Designing a nanobody against a Sulfuricurvum winged helix-turn-helix protein

The starting design was a nanobody (VHH) that had no well-defined position on its target in the modelled complex. The target was a winged helix-turn-helix domain-containing protein from an unclassified Sulfuricurvum, possibly just one domain of it. None of these binders was made or assayed, so every structure and outcome is a prediction.

Target sequence: MTPTTKRTGMVQTVLEWLKSGREITALEAARMWDELNLRNKISILRADGWPIHSREEKHNGKVFKVYFLDGCKNA

Starting nanobody: QVQLVESGGGLAQAGGSLRLSCAASGRTSSITSYAWFRQPPGKEREFVAAGIIKYNVTYYADSVKGRFTISRDNAKNTVYLQMNSLKPEDTAVYYCAALALSKGSSNDYWDYWGQGTQVTVSS

Predicted structure:
Amino acid sequence: MTPTTKRTGMVQTVLEWLKSGREITALEAARMWDELNLRNKISILRADGWPIHSREEKHNGKVFKVYFLDGCKNA
Amino acid sequence: QVQLVESGGGLAQAGGSLRLSCAASGRTSSITSYAWFRQPPGKEREFVAAGIIKYNVTYYADSVKGRFTISRDNAKNTVYLQMNSLKPEDTAVYYCAALALSKGSSNDYWDYWGQGTQVTVSS
């Protein structure tokens, strides 16, 4: 039986950020946490059942994915 | 394939309670999470509550925290929404939704939806 709480470190950091109603991009994860593979952490969370969705935004002519947890919002 | 069927809607007085049920059938073993959404009259559909099966974790929209509780009976493949302290603004069609592992983590939306059940709260 797989332990239900074995997500620690960066995966948990990303999860807590999203649960607080905040959004995240790959650039922000790199800047804030030196996390260069945000997509991998998102994939792990999605596989665990977290309904993390994405949208595209432009900044300075570049297109970025913005990840967020459904049902949470910045307040 | 998964089918979701909601029930338990109806008319309630402000301050009252209702319990909604969402029965899942089909290949339900692939489901990783459940949610309730609602669509008030003339408004866009909005998130109400979700449950993550693997961790038995729930979370709620701010507007329903402390009043609504999502729960699940695994043996019956049924998800519930207990709605207490109902307000007229809770009037909406309530939808059950499910997210399945086999639909992939790259999908940007819930995989399965029920038909909805009407909840009307009078003042």

Numbering runs sequentially along each chain, without an antibody scheme. Each trial made one substitution in the nanobody and was compared with the baseline, the best design up to that point.

1. The first substitution was I52F in CDR2, where the isoleucine had no assignable partners because the pose was uncertain. Predicted affinity was lower, and the starting design remained the baseline. The variant also lacked a reliable pose, leaving no contacts to explain the loss.

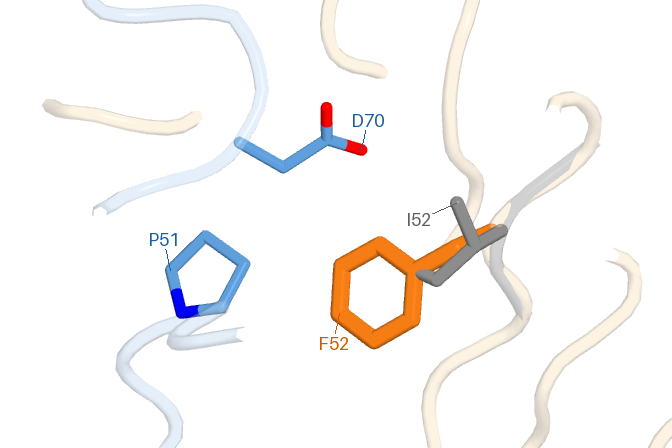
I52F near target P51 and D70, with the old binder laid onto the new pose; in close-ups the old side chain is gray, the new one orange and target residues blue. The close-ups each come from a single predicted structure, whose polar contacts are dashed; the text counts only contacts that most of the models share.

2. Y55W, also in CDR2, replaced a tyrosine whose contacts were likewise undefined. The variant was expected to be a much stronger binder and became the baseline. A definite pose emerged, with the tryptophan packed against target L15, D48 and W50 and hydrogen-bonded to D48. The indole probably anchored the loop by combining a broad nonpolar face with a suitably placed NH donor.

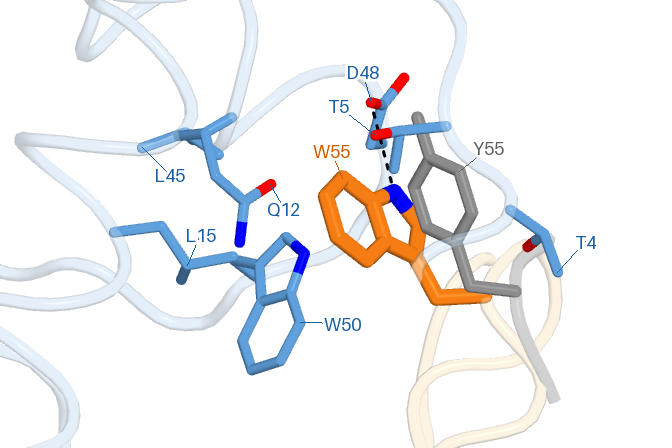
Y55W with target T4, T5, Q12, L15, L45, D48 and W50.

3. In CDR3, N107T changed an asparagine that lay against target R46 and made a backbone hydrogen bond to target H53. Predicted affinity was essentially unchanged, and the baseline stayed. The threonine made no lasting contact with the target, which suggested that the asparagine's contacts had been worth little.

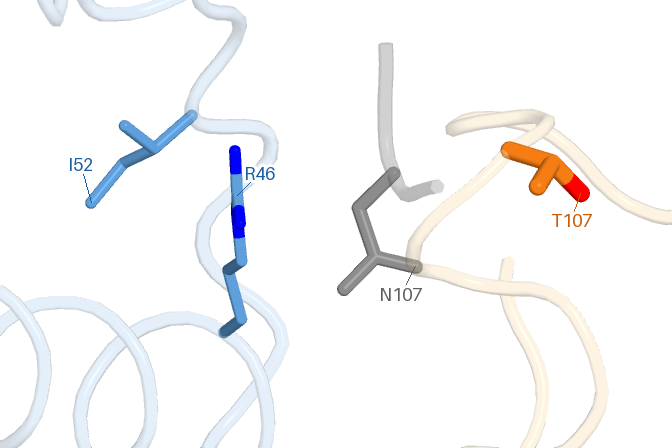
N107T with target R46 and I52.

4. K54E reversed the charge of a CDR2 lysine that packed against target D48 and formed a salt bridge with it. This was expected to hurt badly and was dropped. The model no longer settled on a pose, plausibly because two repelling carboxylates had replaced an attractive pair.

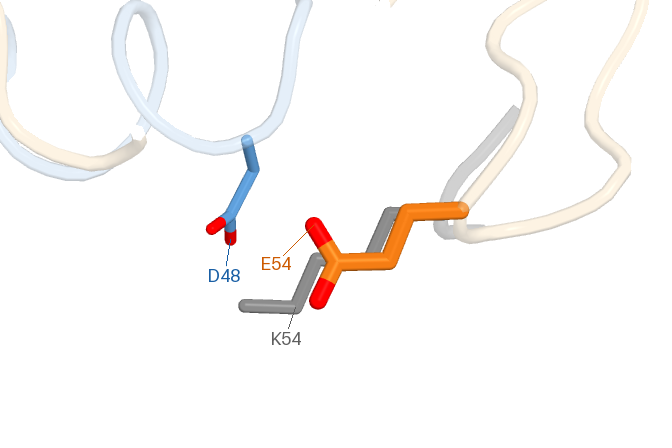
K54E beside target D48, with the variant laid onto the earlier pose.

5. Y59K replaced a CDR2 tyrosine that rested on target W50, L69, G71 and C72 and hydrogen-bonded to the backbone of target D70. Predicted affinity fell sharply, so the tyrosine stayed. The variant had no reliable pose. A flexible, charged chain was probably a poor stand-in for a flat ring on this largely nonpolar patch.

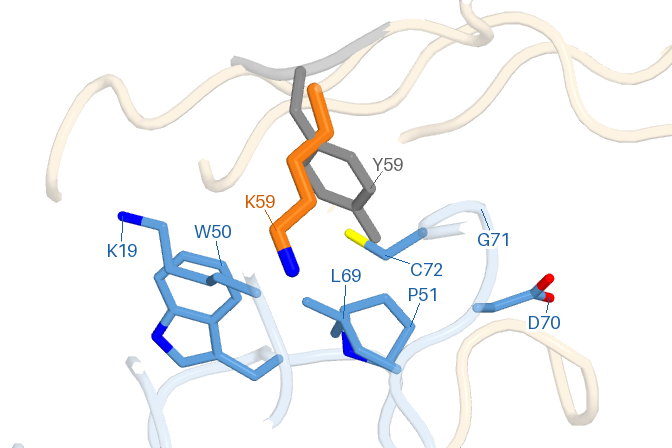
Y59K with target K19, W50, P51 and L69 to C72, the variant laid onto the earlier pose.

6. W55F put a smaller aromatic in place of the tryptophan that contacted target L15, D48 and W50. The variant was expected to be a far weaker binder and was set aside. Phenylalanine touched target T5 and D48 but lost L15, W50 and the hydrogen bond, while binder Y59 came off target L69. Since tyrosine had also served poorly here, the site seemed to need the indole's size and donor geometry.

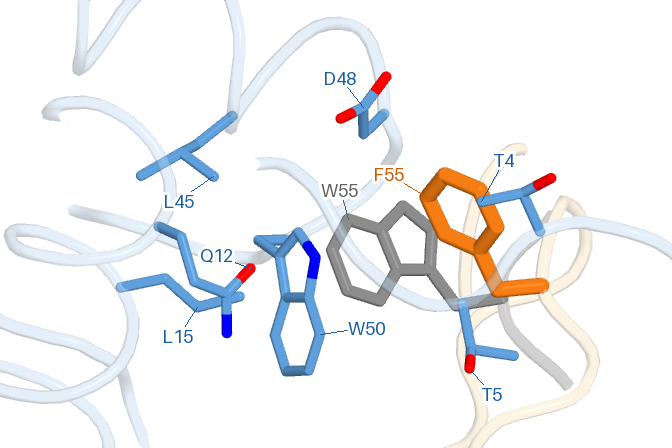
W55F with target T4, T5, Q12, L15, L45, D48 and W50.

7. L99F enlarged a CDR3 leucine that sat against target P51. It was expected to hurt considerably, and the leucine was retained. No dependable pose remained. Aromatic rings often stack well on proline, but here there may have been too little room for one.

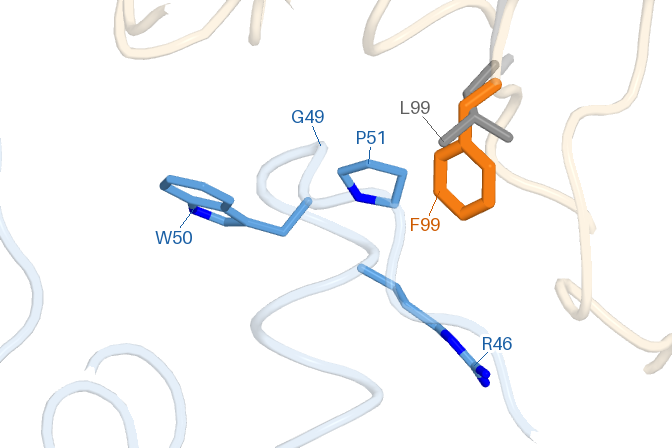
L99F with target R46, G49, W50 and P51.

8. D108G removed a CDR3 side chain that hydrogen-bonded to target S54, at both its side chain and its backbone. Predicted affinity was higher, and Y55W+D108G became the baseline. The glycine made a backbone hydrogen bond to target H53, and binder S106 gained one to target R46. Binder Y109 now packed on H53 and hydrogen-bonded to the S54 backbone. Glycine's small size and flexibility probably let the loop settle along this target strand, more than repaying the lost bonds.

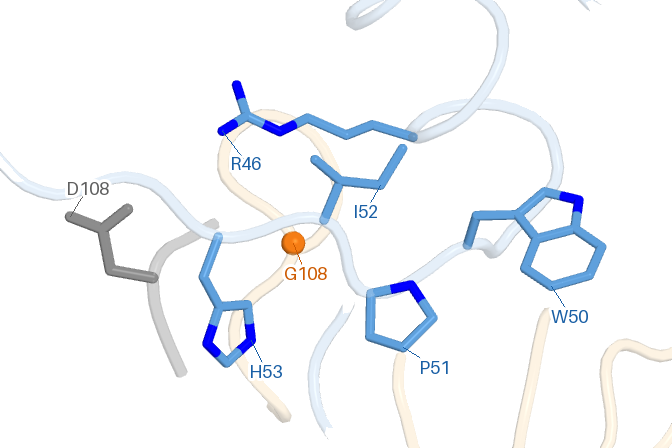
D108G with target R46 and W50 to H53, the old binder laid onto the new pose.

9. S106T added a methyl group to the CDR3 serine whose backbone hydrogen-bonded to target R46. The result was expected to be a weaker binder and was not kept. The same hydrogen bond persisted, so the contacts did not explain the decline. A beta-branched residue may have suited the loop's shape less well.

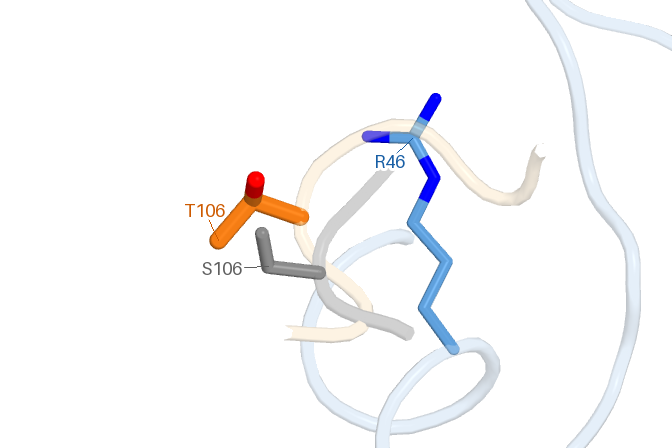
S106T beside target R46.

10. Y59F took the hydroxyl off the tyrosine that covered target W50, L69, G71 and C72 and bonded to the D70 backbone. Predicted affinity was much lower, and the baseline stood. The ring still met W50, L69 and C72 and picked up target P51, but lost G71 and the hydrogen bond. Binder Y109 also lost its bond to target S54. The hydroxyl probably fixed the ring in place, with consequences across the interface.

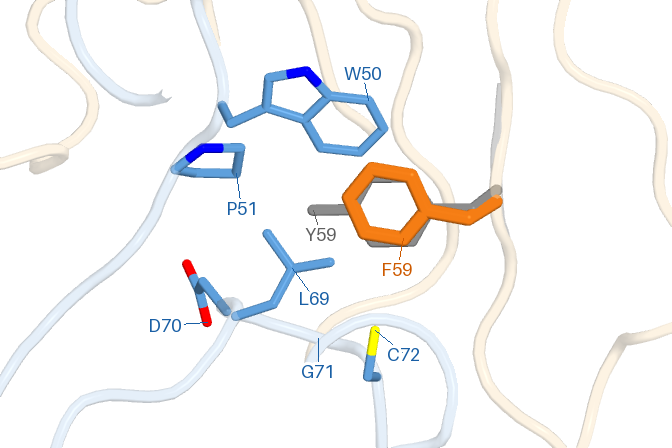
Y59F with target W50, P51 and L69 to C72.

11. I52V shortened the CDR2 isoleucine, which by now packed on target G49 and W50. It was expected to neither help nor hurt, so the isoleucine stayed. Valine kept both contacts, and binder K54 gained a backbone-to-backbone hydrogen bond with target T5. Either branched aliphatic residue seemed adequate, whereas the bulkier phenylalanine had fared worse in the starting design.

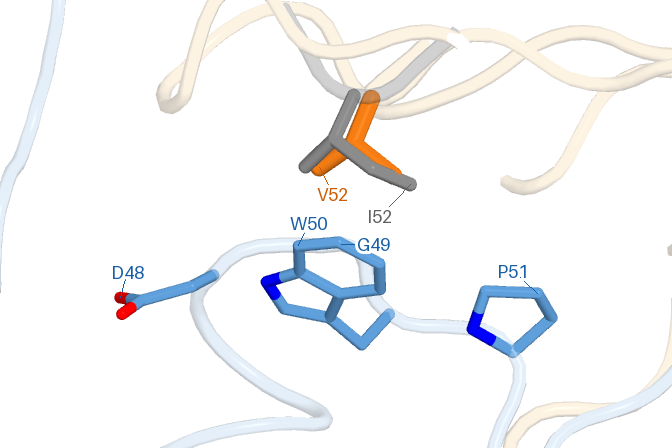
I52V with target D48, G49, W50 and P51.

12. W110K exchanged a CDR3 tryptophan that packed on target P51 and hydrogen-bonded to target D70. This variant was expected to be a much weaker binder and was discarded. Its pose became uncertain. Lysine could in principle have paired with D70, but that apparently could not replace a rigid ring lying against the proline.

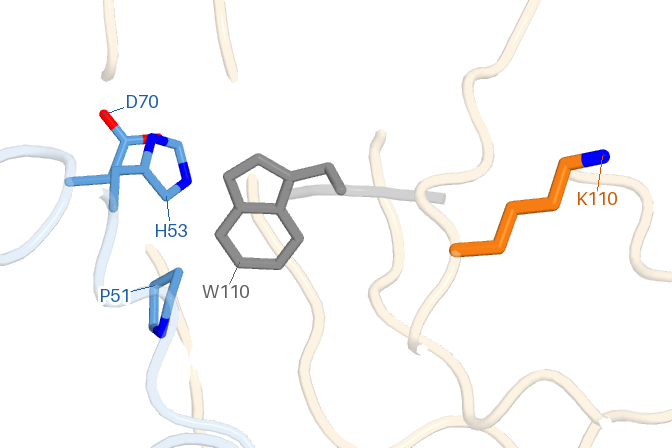
W110K with target P51, H53 and D70, the variant laid onto the earlier pose.

13. S106G removed the side chain of the serine that bonded through its backbone to target R46. Predicted affinity stayed about level, and the baseline was unchanged. Glycine only grazed R46, so neither the serine hydroxyl nor that bond appeared essential. Taken with the threonine result, this suggested a position that tolerated trimming better than branching.

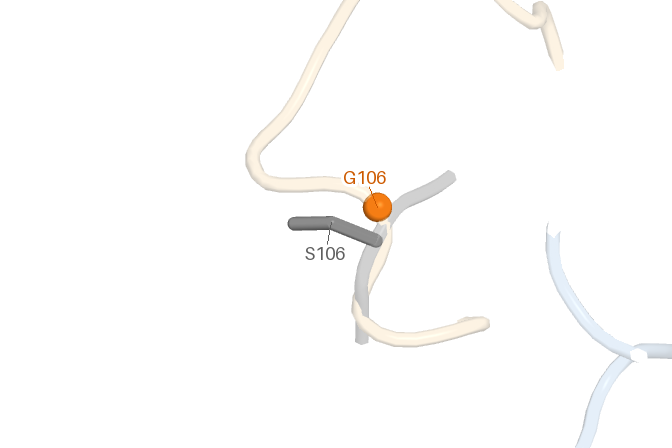
S106G, with no target residue close enough to be drawn.

14. G108Y placed a large ring at the glycine whose backbone hydrogen-bonded to target H53. The substitution was expected to hurt severely, and glycine was kept. The nanobody lost its defined pose. Both aspartate and tyrosine had now done worse than glycine, consistent with a tight approach to the strand or a backbone conformation that disfavored side chains.

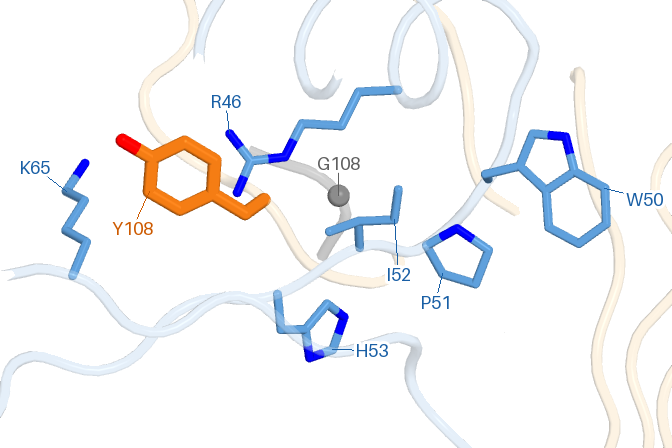
G108Y with target R46, W50 to H53 and K65, the variant laid onto the earlier pose.

15. K54R kept the positive charge of the lysine that packed and formed a salt bridge with target D48, close to the like charge of target R7. Predicted affinity was far lower, so the lysine stayed. Arginine lost D48 while remaining near R7. Binder W55 also came off target L15, and binder Y109 lost its bond to target S54. Charge alone was evidently insufficient, and the larger guanidinium group probably could not fit where lysine had.

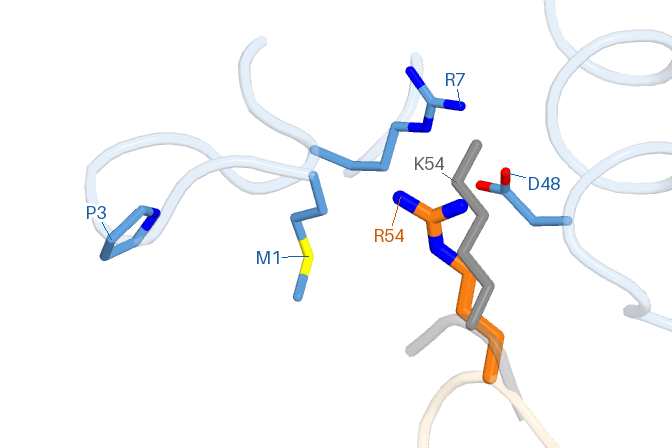
K54R with target M1, P3, R7 and D48.

16. N107D introduced a negative charge at the asparagine, which in this baseline only brushed target R46, I52 and H53. The change was expected to help and was carried into the baseline. The aspartate made a backbone hydrogen bond to R46, while binder S106 switched from bonding with R46 to packing on it. Attraction to the arginine may have contributed, which would fit the lack of gain from neutral threonine, although no salt bridge was seen.

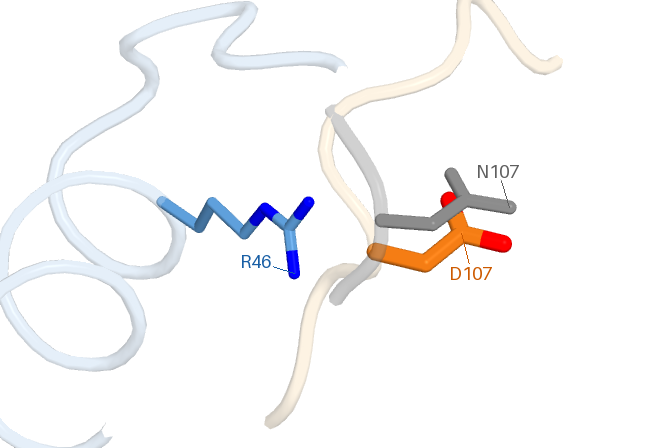
N107D beside target R46.

17. Y59L tried an aliphatic residue in place of the tyrosine that spanned target W50, L69, G71 and C72 and bonded to the D70 backbone. The variant was expected to be a far weaker binder and was not adopted. Leucine reached only W50. Binder Y109 lost its bond to target S54, and binder S106 reverted from packing on target R46 to a backbone hydrogen bond. Together with lysine and phenylalanine, this argued that both ring and hydroxyl mattered.

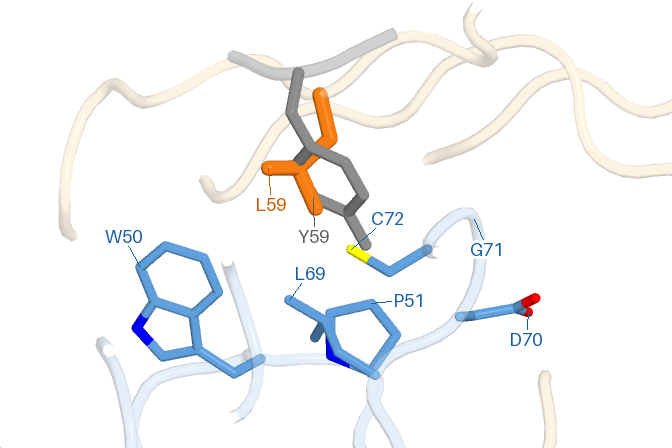
Y59L with target W50, P51 and L69 to C72.

18. W55F was tried again in the current baseline, where the tryptophan packed on target R7, Q12, L15, L45, D48 and W50 and hydrogen-bonded to D48. Predicted affinity dropped steeply, and the tryptophan stayed. Phenylalanine again touched only target T5 and D48. Binder S33 and L99 left target G49 and binder Y59 left target L69, although binder S106 regained its backbone bond to target R46. The CDR3 gains apparently could not make up for losing the indole.

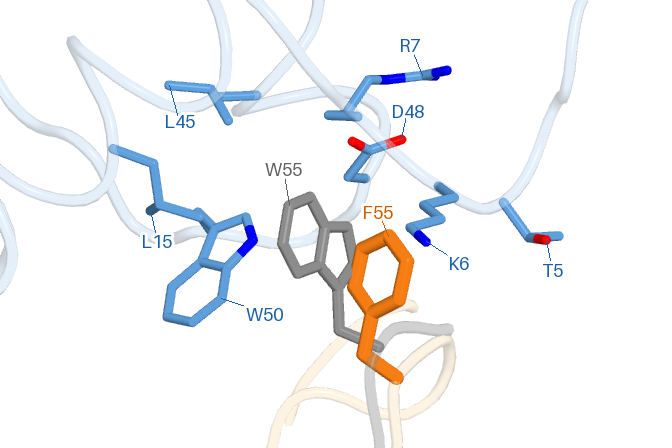
W55F with target T5, K6, R7, L15, L45, D48 and W50.

The best design was Y55W+N107D+D108G. It had a confidently modelled interface and was expected to be a much stronger binder than the starting nanobody.

Final nanobody: QVQLVESGGGLAQAGGSLRLSCAASGRTSSITSYAWFRQPPGKEREFVAAGIIKWNVTYYADSVKGRFTISRDNAKNTVYLQMNSLKPEDTAVYYCAALALSKGSSDGYWDYWGQGTQVTVSS

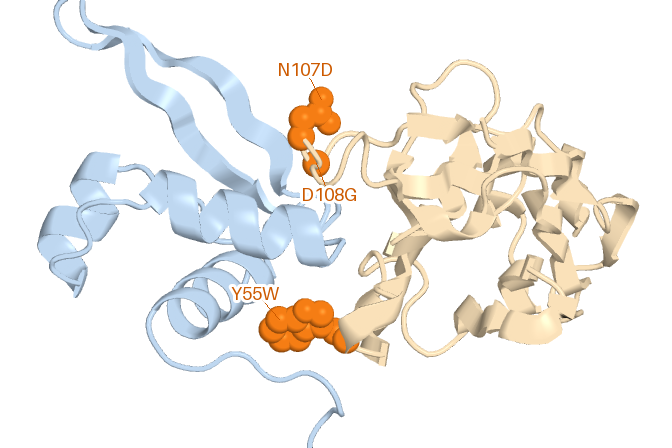
The final complex, with the target pale blue, the binder pale orange and side chains that differ from the start shown as orange spheres.

On this target, the predictions favored a CDR2 built around three binder residues. Tryptophan at 55 sat among target L15, L45 and W50 and hydrogen-bonded to D48. Lysine at 54 formed a salt bridge with the same aspartate, and tyrosine at 59 covered target W50 and L69 while bonding to the D70 backbone. Beside them, binder position 52 accepted isoleucine or valine against target G49 and W50.

In CDR3, the predictions favored leucine at 99 near target G49, tryptophan at 110 against target P51 and D70, and glycine at 108, which seemed to let binder Y109 reach target H53 and S54. Next to target R46, they favored aspartate at 107 and serine or glycine at 106. The changes to avoid were added bulk at binder positions 52, 99 and 108, branching at 106, charge reversal at 54, and lysine in place of the aromatic rings at 59 and 110. Even the conservative substitutions K54R, W55F and Y59F carried large predicted costs, so those positions appeared to need an exact match of shape and polar group.